The starting design was a 125-residue nanobody (VHH) modelled against a PepSY domain-containing protein from Thalassospira.

Target sequence: MLKILAAVVALSTYGFLPTLASAEEVSCNAPKDQWQKPEALQTMLEAKGWKVKRIKTEDGCYEVYALDDKGERVETFFDPASLEAVNKKDGD

Starting binder sequence: QVQLVESGGGVVQPGRSLRLSCAASGSISSINVMGWYRQAPGKQRELVASITIGGGITNYADSVKGRFTISRDNSKNTMYLQMNSLKPEDTAVYYCYALALVSSSSYEIESEDYWGQGTQVTVSS

Predicted structure:
């Protein structure tokens, strides 16, 4: 994933500007020879009730677009070797 | 390239049963998931049940667990939804759904969803 450089945009005529947040980078480091096929990730997620619409690569990770087991839209990154979800939550 | 045709909808009294069928045709070898969604008037479409083609793993909405059963007949490429103990809240248009692989490369997959026309289920006295 390309790092997102937030431009400073100071525009609110009402004196309330949202703080520009740094985009948190998501990246994975597994060498390509350890990557599992994207079909393996699809099968694993489908077993959990997900409907996988797209898997693409981004910054060394698999990025998955899907509907989850409740039918809700999700966009989640996975390590391509371990097939574990990559969490970019604060404090990681 | 996938066509889905539903049947089995109708008007029934509360407490009764219906069985919906969905026949799939066309490029069906690429289908990985089938399921049922429903949409009541004024509500968003919601998942009812789904089944994986390869492993037969089922998933159900909480509101239908214990009352509805999804199954399929591989020899006829037909999926079923058995709906028991129907309630007025089950009134909706029911849509057959399939998710099929469109393309795959070494590191990418793209799938496409397919929807049937819908069949009306009405539960009322």
């Amino acid at each position: 994933m390309l790092k997102i450089l937030a431009a400073v945009v100071a525009l609110s005529t009402y004196g309330f500007l949202p703080t520009l947040a740094s985009a948190e980078e998501v990246s994975c480091n597994a060498p390509k020879d350890q990557w599992q096929k994207p079909e393996a990730l699809q099968t694993m997620l489908e077993a959990k009730g997900w409907k996988v619409k797209r898997i693409k690569t981004e910054d060394g990770c698999y990025e998955v677009y899907a509907l989850d087991d409740k039918g809700e839209r999700v966009e989640t990154f996975f390590d391509p070797a371990s097939l574990e979800a990559v969490n970019k939550k604060d404090g990681d | 390239q996938v066509q889905l045709v539903e049947s089995g909808g109708g008007v029934v009294q509360p407490g009764r049963s219906l069985r919906l069928s969905c026949a799939a045709s066309g490029s069906i070898s690429s289908i990985n998931v089938m399921g049922w969604y429903r949409q009541a008037p004024g509500k968003q479409r919601e998942l009812v049940a789904s089944i994986t083609i390869g492993g037969g793993i089922t998933n159900y909405a909480d509101s239908v667990k214990g009352r509805f059963t999804i199954s399929r007949d591989n020899s006829k490429n037909t999926m079923y939804l058995q709906m028991n103990s129907l309630k007025p809240e089950d009134t909706a248009v029911y849509y057959c759904y399939a998710l099929a692989l469109v393309s795959s490369s070494s590191y990418e997959i793209e799938s496409e969803d397919y929807w049937g026309q819908g069949t009306q289920v009405t539960v009322s006295s």

Residues are numbered sequentially along each chain, not by an antibody scheme. All structures and mutation effects described here were computed, and none was measured in the laboratory.

The binder's CDR3 lay along a target strand, with Ile109 and Ser111 making backbone hydrogen bonds to target Ile55 and Lys53. Binder Asp113 formed a salt bridge with target Lys53, and binder Leu99, Tyr107 and Glu108 added packing. In CDR1 and CDR2, Val33, Thr52 and Ile57 met a target helix around Glu46 and Ala47. Each design was compared with its parent, the best design up to that point.

## Design 1: positions 59 and 97

Mutating binder Asn59 to Leu and Tyr97 to Val decreased predicted affinity. Asn59 had hydrogen-bonded to the backbone of target Asp69, which a leucine side chain cannot do, and Leu59 only grazed target Ala47, Lys48 and Gly49. Val97 lost the tyrosine's faint contacts, and binder Ser104 lost its hydrogen bond to target Glu39. The missing polar contacts may explain the decrease.

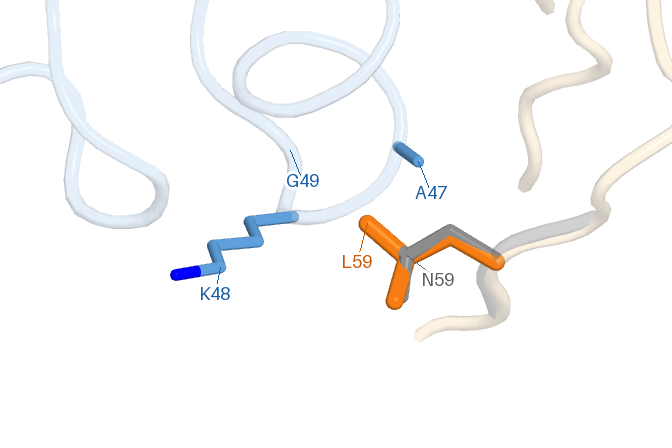
Asn59 to Leu near target Ala47, Lys48 and Gly49, with the old binder laid onto the new pose (old side chain gray, new orange, target residues blue). In every panel, a dashed line is a polar contact in that particular model; the description keeps to bonds found in a majority of the models.

## Design 2: positions 106 and 108

Binder Ser106 to Trp with Glu108 to Asp caused a large decrease in predicted affinity. The tryptophan rested against target Lys37, whereas the serine had brushed target Pro38 and Tyr62. Asp108 kept both the negative charge and the contact with target Lys56. These contacts do not account for so large a loss.

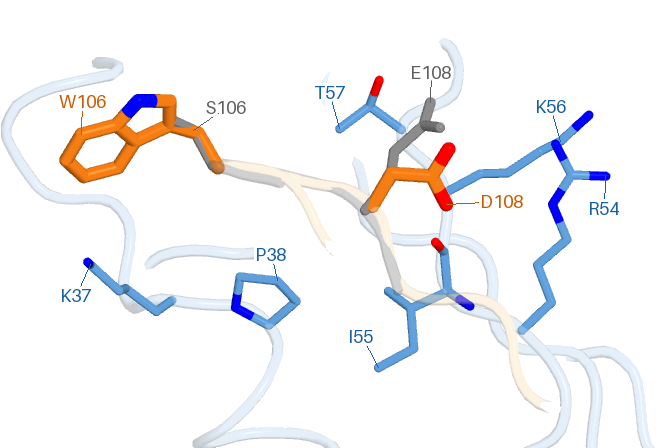
Ser106 to Trp and Glu108 to Asp, with target Lys37, Pro38 and Lys56.

## Design 3: positions 99 and 109

With binder Leu99 to Ile and Ile109 to Phe, predicted affinity fell sharply. Ile109 had nestled among target Pro38, Glu39, Gln42 and Ile55, while phenylalanine kept the backbone bond but packed only against Pro38. Binder residue 99 moved from the target strand to the helix, and the whole binder shifted, exchanging several contacts. The ring may have been too bulky for the space between helix and strand, though neither mutation was tested alone.

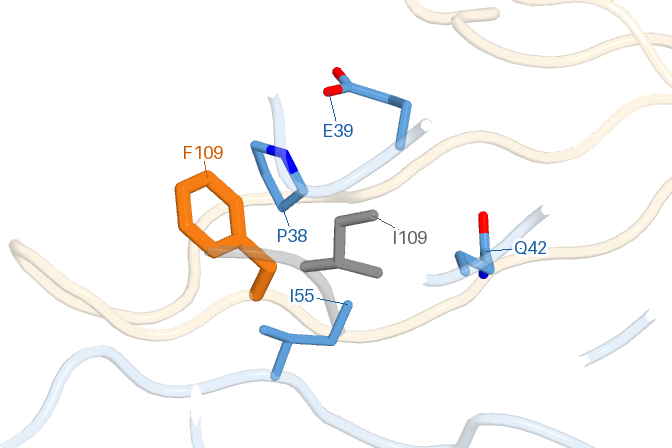
Ile109 to Phe among target Pro38, Glu39, Gln42 and Ile55.

## Design 4: positions 50 and 104

Binder Ser50 to His and Ser104 to Asp together lowered predicted affinity greatly. His50 made fuller contact with target Lys51 than the serine had. Asp104, however, replaced a hydrogen bond to target Glu39 with a nearby negative charge, so repulsion between the carboxylates probably contributed.

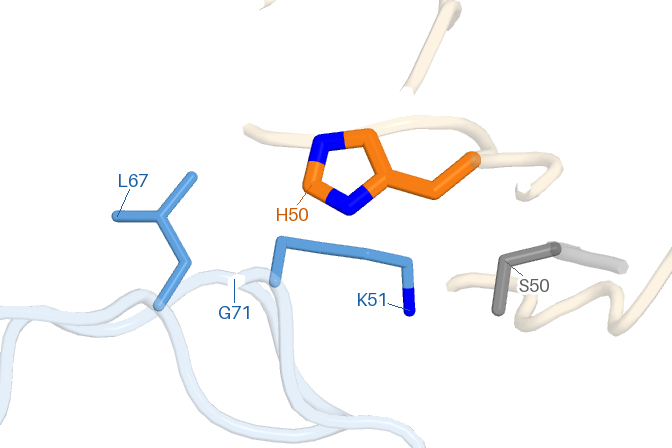
Ser50 to His beside target Lys51, Leu67 and Gly71.

## Design 5: positions 108 and 111

This design combined binder Glu108 to Leu with Ser111 to Leu, and predicted affinity dropped steeply. In the parent, these residues lay against target Lys56 and Lys53. The mutant could not be placed reliably, so its contacts are unknown. Removing an acid from beside a target lysine is one possible cause.

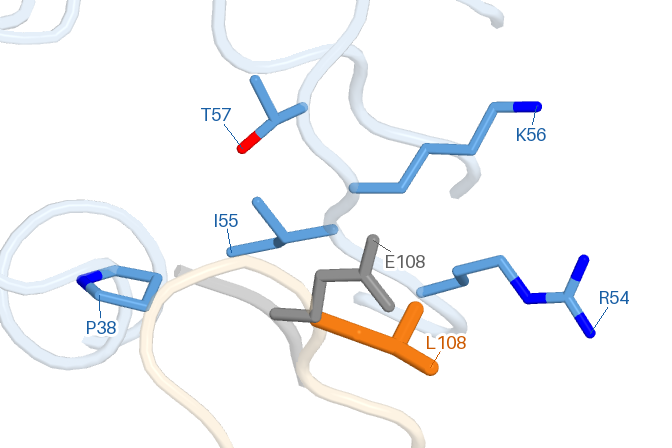
Glu108 to Leu, with target Pro38 and the strand from Arg54 to Thr57.

## Design 6: positions 33 and 99

Changing binder Val33 to Asn and Leu99 to Ile reduced predicted affinity. Asn33 stayed against target Lys51 and hydrogen-bonded to target Glu46, while Ile99 kept target Lys51 but lost target Val52. Binder Ser50 and Tyr97 also gained contacts. The additions may not have repaid the lost nonpolar packing, since polar groups must give up water to enter an interface.

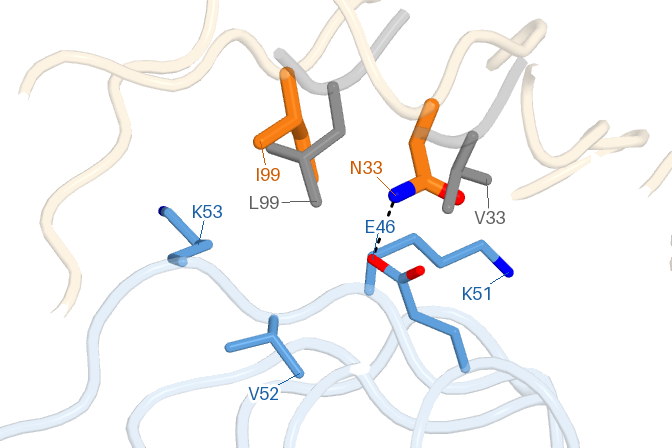
Val33 to Asn and Leu99 to Ile near target Glu46, Lys51, Val52 and Lys53.

## Design 7: positions 57 and 59

Two CDR2 mutations, Ile57 to Thr and Asn59 to Gly, decreased predicted affinity. Neither replacement held a steady contact, so the packing against target Ala47 and the hydrogen bond to target Asp69 both disappeared. The smaller side chains presumably fell short of the target surface.

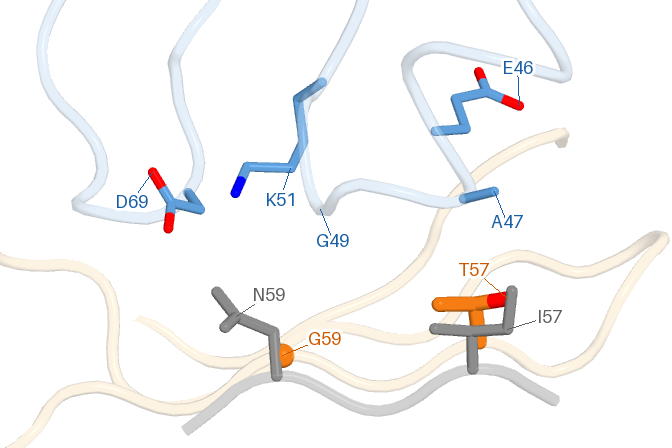
Ile57 to Thr and Asn59 to Gly, with target Ala47, Gly49 and Asp69.

## Design 8: positions 99 and 104

Pairing binder Leu99 to Met with Ser104 to Asp gave much lower predicted affinity. No dependable model of the complex emerged. Leu99 had rested on target Lys51 and Val52, and Ser104 had bonded to target Glu39. The repulsion suspected in design 4 may have recurred, but the methionine's share is unknown.

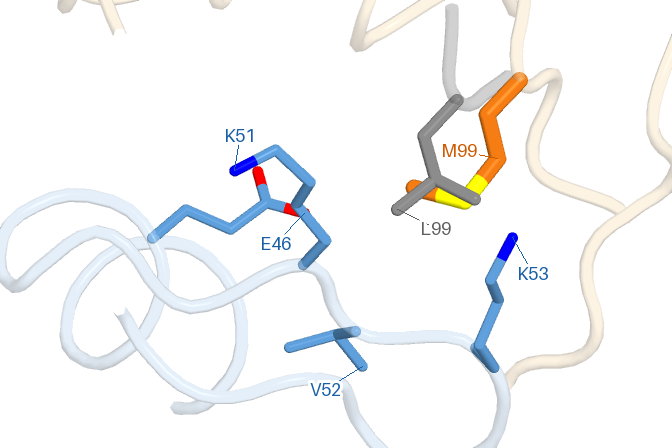
Leu99 to Met, with target Glu46, Lys51, Val52 and Lys53.

## Design 9: positions 33 and 52

Binder Val33 to Ile with Thr52 to Val increased predicted affinity, and this design replaced the starting one as parent. Ile33 retained target Glu46 and Lys51, while binder Val52 touched Glu46 more lightly than threonine had. Binder Ser50 gained a hydrogen bond to target Lys51, and binder Ser104 lost its bond to target Glu39. Glutamate and lysine have hydrocarbon stems beneath their charged tips, which the more hydrophobic pair may have suited.

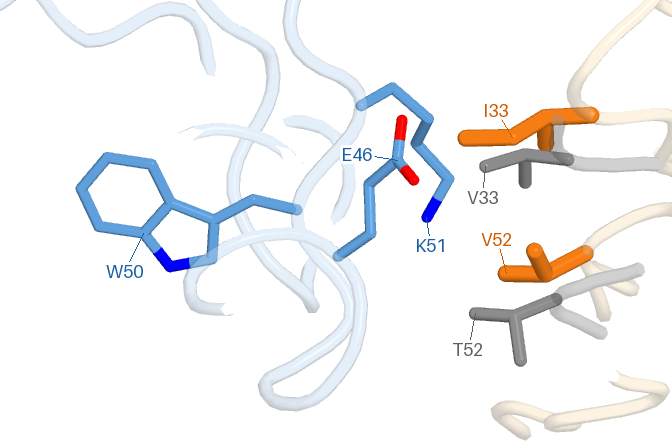
Val33 to Ile and Thr52 to Val beside target Glu46, Trp50 and Lys51.

## Design 10: positions 52 and 108

After binder Val52 to His and Glu108 to Val, predicted affinity was far below the parent's. His52 packed against target Glu46 and hydrogen-bonded to it, and binder Ser104 recovered its bond. Val108, though, only skimmed target Lys56, where the glutamate had packed. Losing a long acidic side chain there may have outweighed the gains, although the histidine could have carried its own cost.

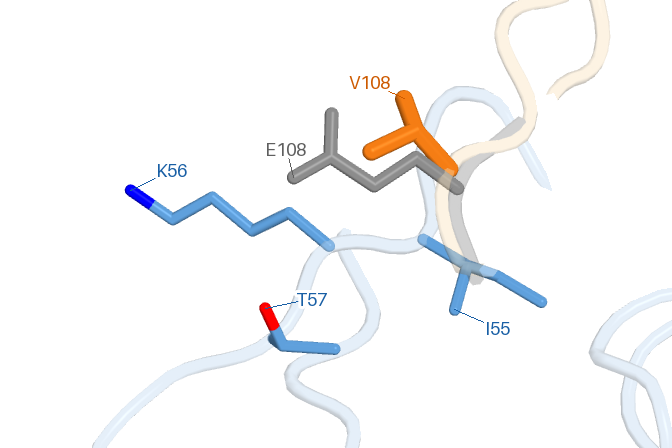
Glu108 to Val next to target Ile55, Lys56 and Thr57.

## Design 11: positions 55 and 111

Mutating binder Gly55 to Leu and Ser111 to Leu raised predicted affinity, and both were carried forward. Where glycine had made no lasting contact, Leu55 covered target Thr43, Glu46 and Ala47. Leu111 preserved the backbone bond and packing with target Lys53. Several other contacts came and went, with binder Asn32 gaining a hydrogen bond to target Glu46.

Added coverage of the helix plausibly helped. Leu111 was also acceptable here, which points toward Glu108 to Leu as the trouble in design 5, although the parents differed.

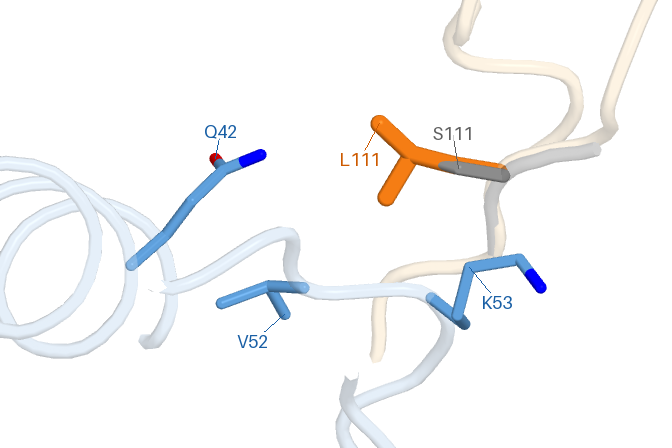
Ser111 to Leu, with target Gln42, Val52 and Lys53.

## Design 12: positions 32 and 54

Binder Asn32 to Ser and Gly54 to Arg brought an increase in predicted affinity, making this the new parent. Ser32 maintained the hydrogen bond to target Glu46 with a shorter side chain. Binder Arg54 reached target Thr43 and hydrogen-bonded to it from a previously idle position. That extra link to the helix is a likely contributor, though the two effects were not separated.

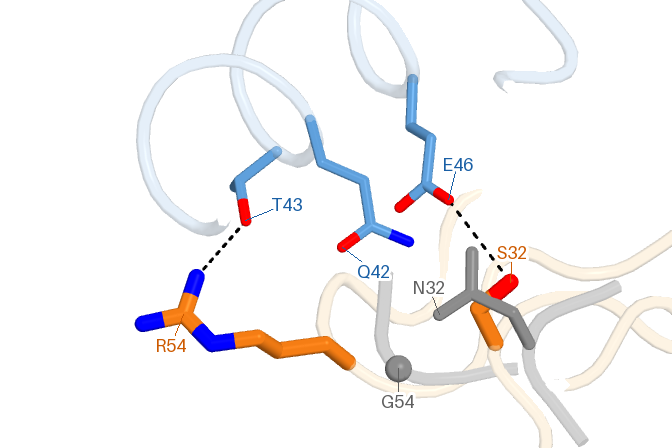
Asn32 to Ser and Gly54 to Arg near target Gln42, Thr43 and Glu46.

## Design 13: positions 55 and 113

With binder Leu55 to Tyr and Asp113 to Tyr, predicted affinity decreased greatly. Tyr113 lay against target Lys51, and the salt bridge to target Lys53 was gone. Tyr55 kept target Thr43 but lost Ala47. Binder Arg54 also lost its hydrogen bond, and binder Ile33 and Leu99 came off target Lys51. Both the missing charge pair and crowding by the rings could have mattered.

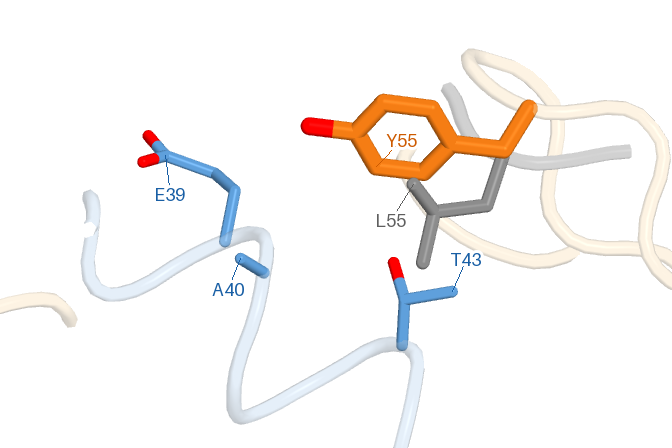
Leu55 to Tyr near target Glu39, Ala40 and Thr43, with the old binder laid onto the new pose.

## Design 14: positions 55 and 109

Changing binder Leu55 to His and Ile109 to Thr cut predicted affinity severely. The resulting pose was too uncertain to interpret. In the parent, Leu55 had covered target Thr43 and Ala47, and Ile109 had sat among target Pro38, Gln42 and Ile55. More polar side chains may have weakened either patch or both.

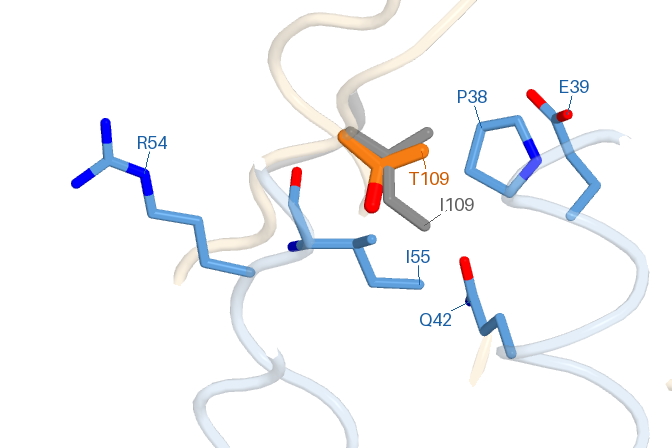
Ile109 to Thr, with target Pro38, Gln42 and Ile55.

## Design 15: positions 33 and 99

The reversion of binder Ile33 to Val, together with Leu99 to Trp, lowered predicted affinity. Val33 still met target Lys51, and Trp99 added target Val52 and Leu67 to the leucine's contacts. Packing also grew elsewhere, although binder Ser104 lost its bond to target Glu39. The contacts offer no clear explanation, but touching more of the target was evidently not enough.

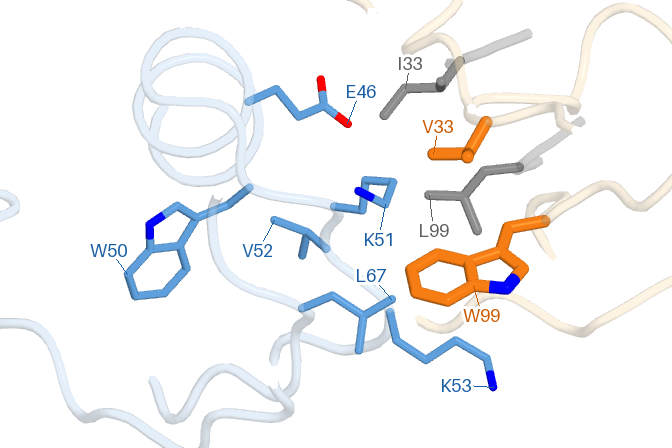
Ile33 to Val and Leu99 to Trp, with target Lys51, Val52, Lys53 and Leu67.

## Design 16: positions 109 and 111

Binder Ile109 to Lys and Leu111 to Met led to a decrease in predicted affinity. Met111 reproduced the leucine's contacts. Lys109 kept the backbone bond and gained a salt bridge to target Glu39 and a hydrogen bond to target Gln42, but packed only against target Pro38. Binder Ser104 lost its own bond to Glu39. This site may reward a snug nonpolar fit more than polar bonds from a flexible side chain.

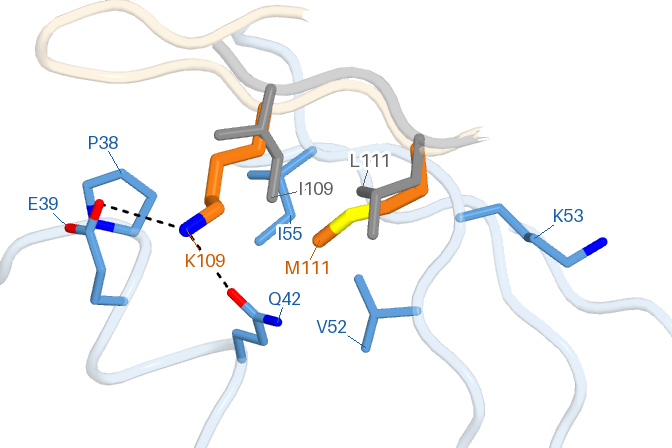
Ile109 to Lys and Leu111 to Met near target Glu39, Gln42, Lys53 and Ile55, with the old binder laid onto the new pose.

## Design 17: positions 32 and 52

Reverting binder Ser32 to Asn and Val52 to Thr decreased predicted affinity by a wide margin. The hydrogen bond from Ser32 and the packing from Val52, both with target Glu46, dwindled to glancing contacts. Asn32 and Thr52 had each engaged that glutamate in earlier designs, so their fit probably depended on the surrounding residues.

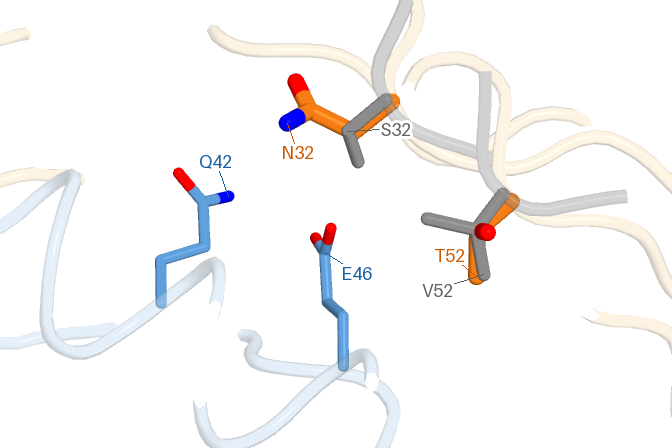
Ser32 to Asn and Val52 to Thr beside target Gln42 and Glu46.

## The final design and what the target wants

Design 12 was the best overall, with a confidently modelled interface and far higher predicted affinity than the start. It carried Asn32 to Ser, Val33 to Ile, Thr52 to Val, Gly54 to Arg, Gly55 to Leu and Ser111 to Leu.

Final binder sequence: QVQLVESGGGVVQPGRSLRLSCAASGSISSISIMGWYRQAPGKQRELVASIVIRLGITNYADSVKGRFTISRDNSKNTMYLQMNSLKPEDTAVYYCYALALVSSSSYEIELEDYWGQGTQVTVSS

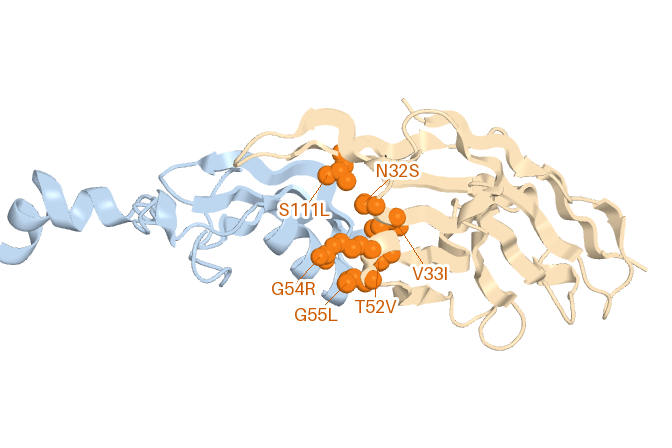
The final complex, with the target pale blue, the binder pale orange and side chains that differ from the start as orange spheres.

Along the target strand, the predictions favored backbone pairing from binder positions 109 and 111, with isoleucine at 109 packed between strand and helix. They also favored acids facing the strand's lysines, binder Glu108 at target Lys56 and binder Asp113 at target Lys53. Medium-sized aliphatic residues, binder Ile33 and Leu99, suited target Lys51. Binder Tyr107 lay against target Lys32 and Trp35 but was never varied.

On the target helix, the predictions favored nonpolar cover of Thr43, Glu46 and Ala47 by binder Val52, Leu55 and Ile57. Around that patch, binder Ser32, Arg54 and Ser104 supplied hydrogen bonds to target Glu46, Thr43 and Glu39, respectively.

The predictions disfavored designs that put an acid beside target Glu39, changed binder Glu108 or Asp113, placed aromatic or polar residues at binder positions 55 or 109, or replaced binder Leu99. Because mutations always came in pairs, these preferences for single positions remain inferences.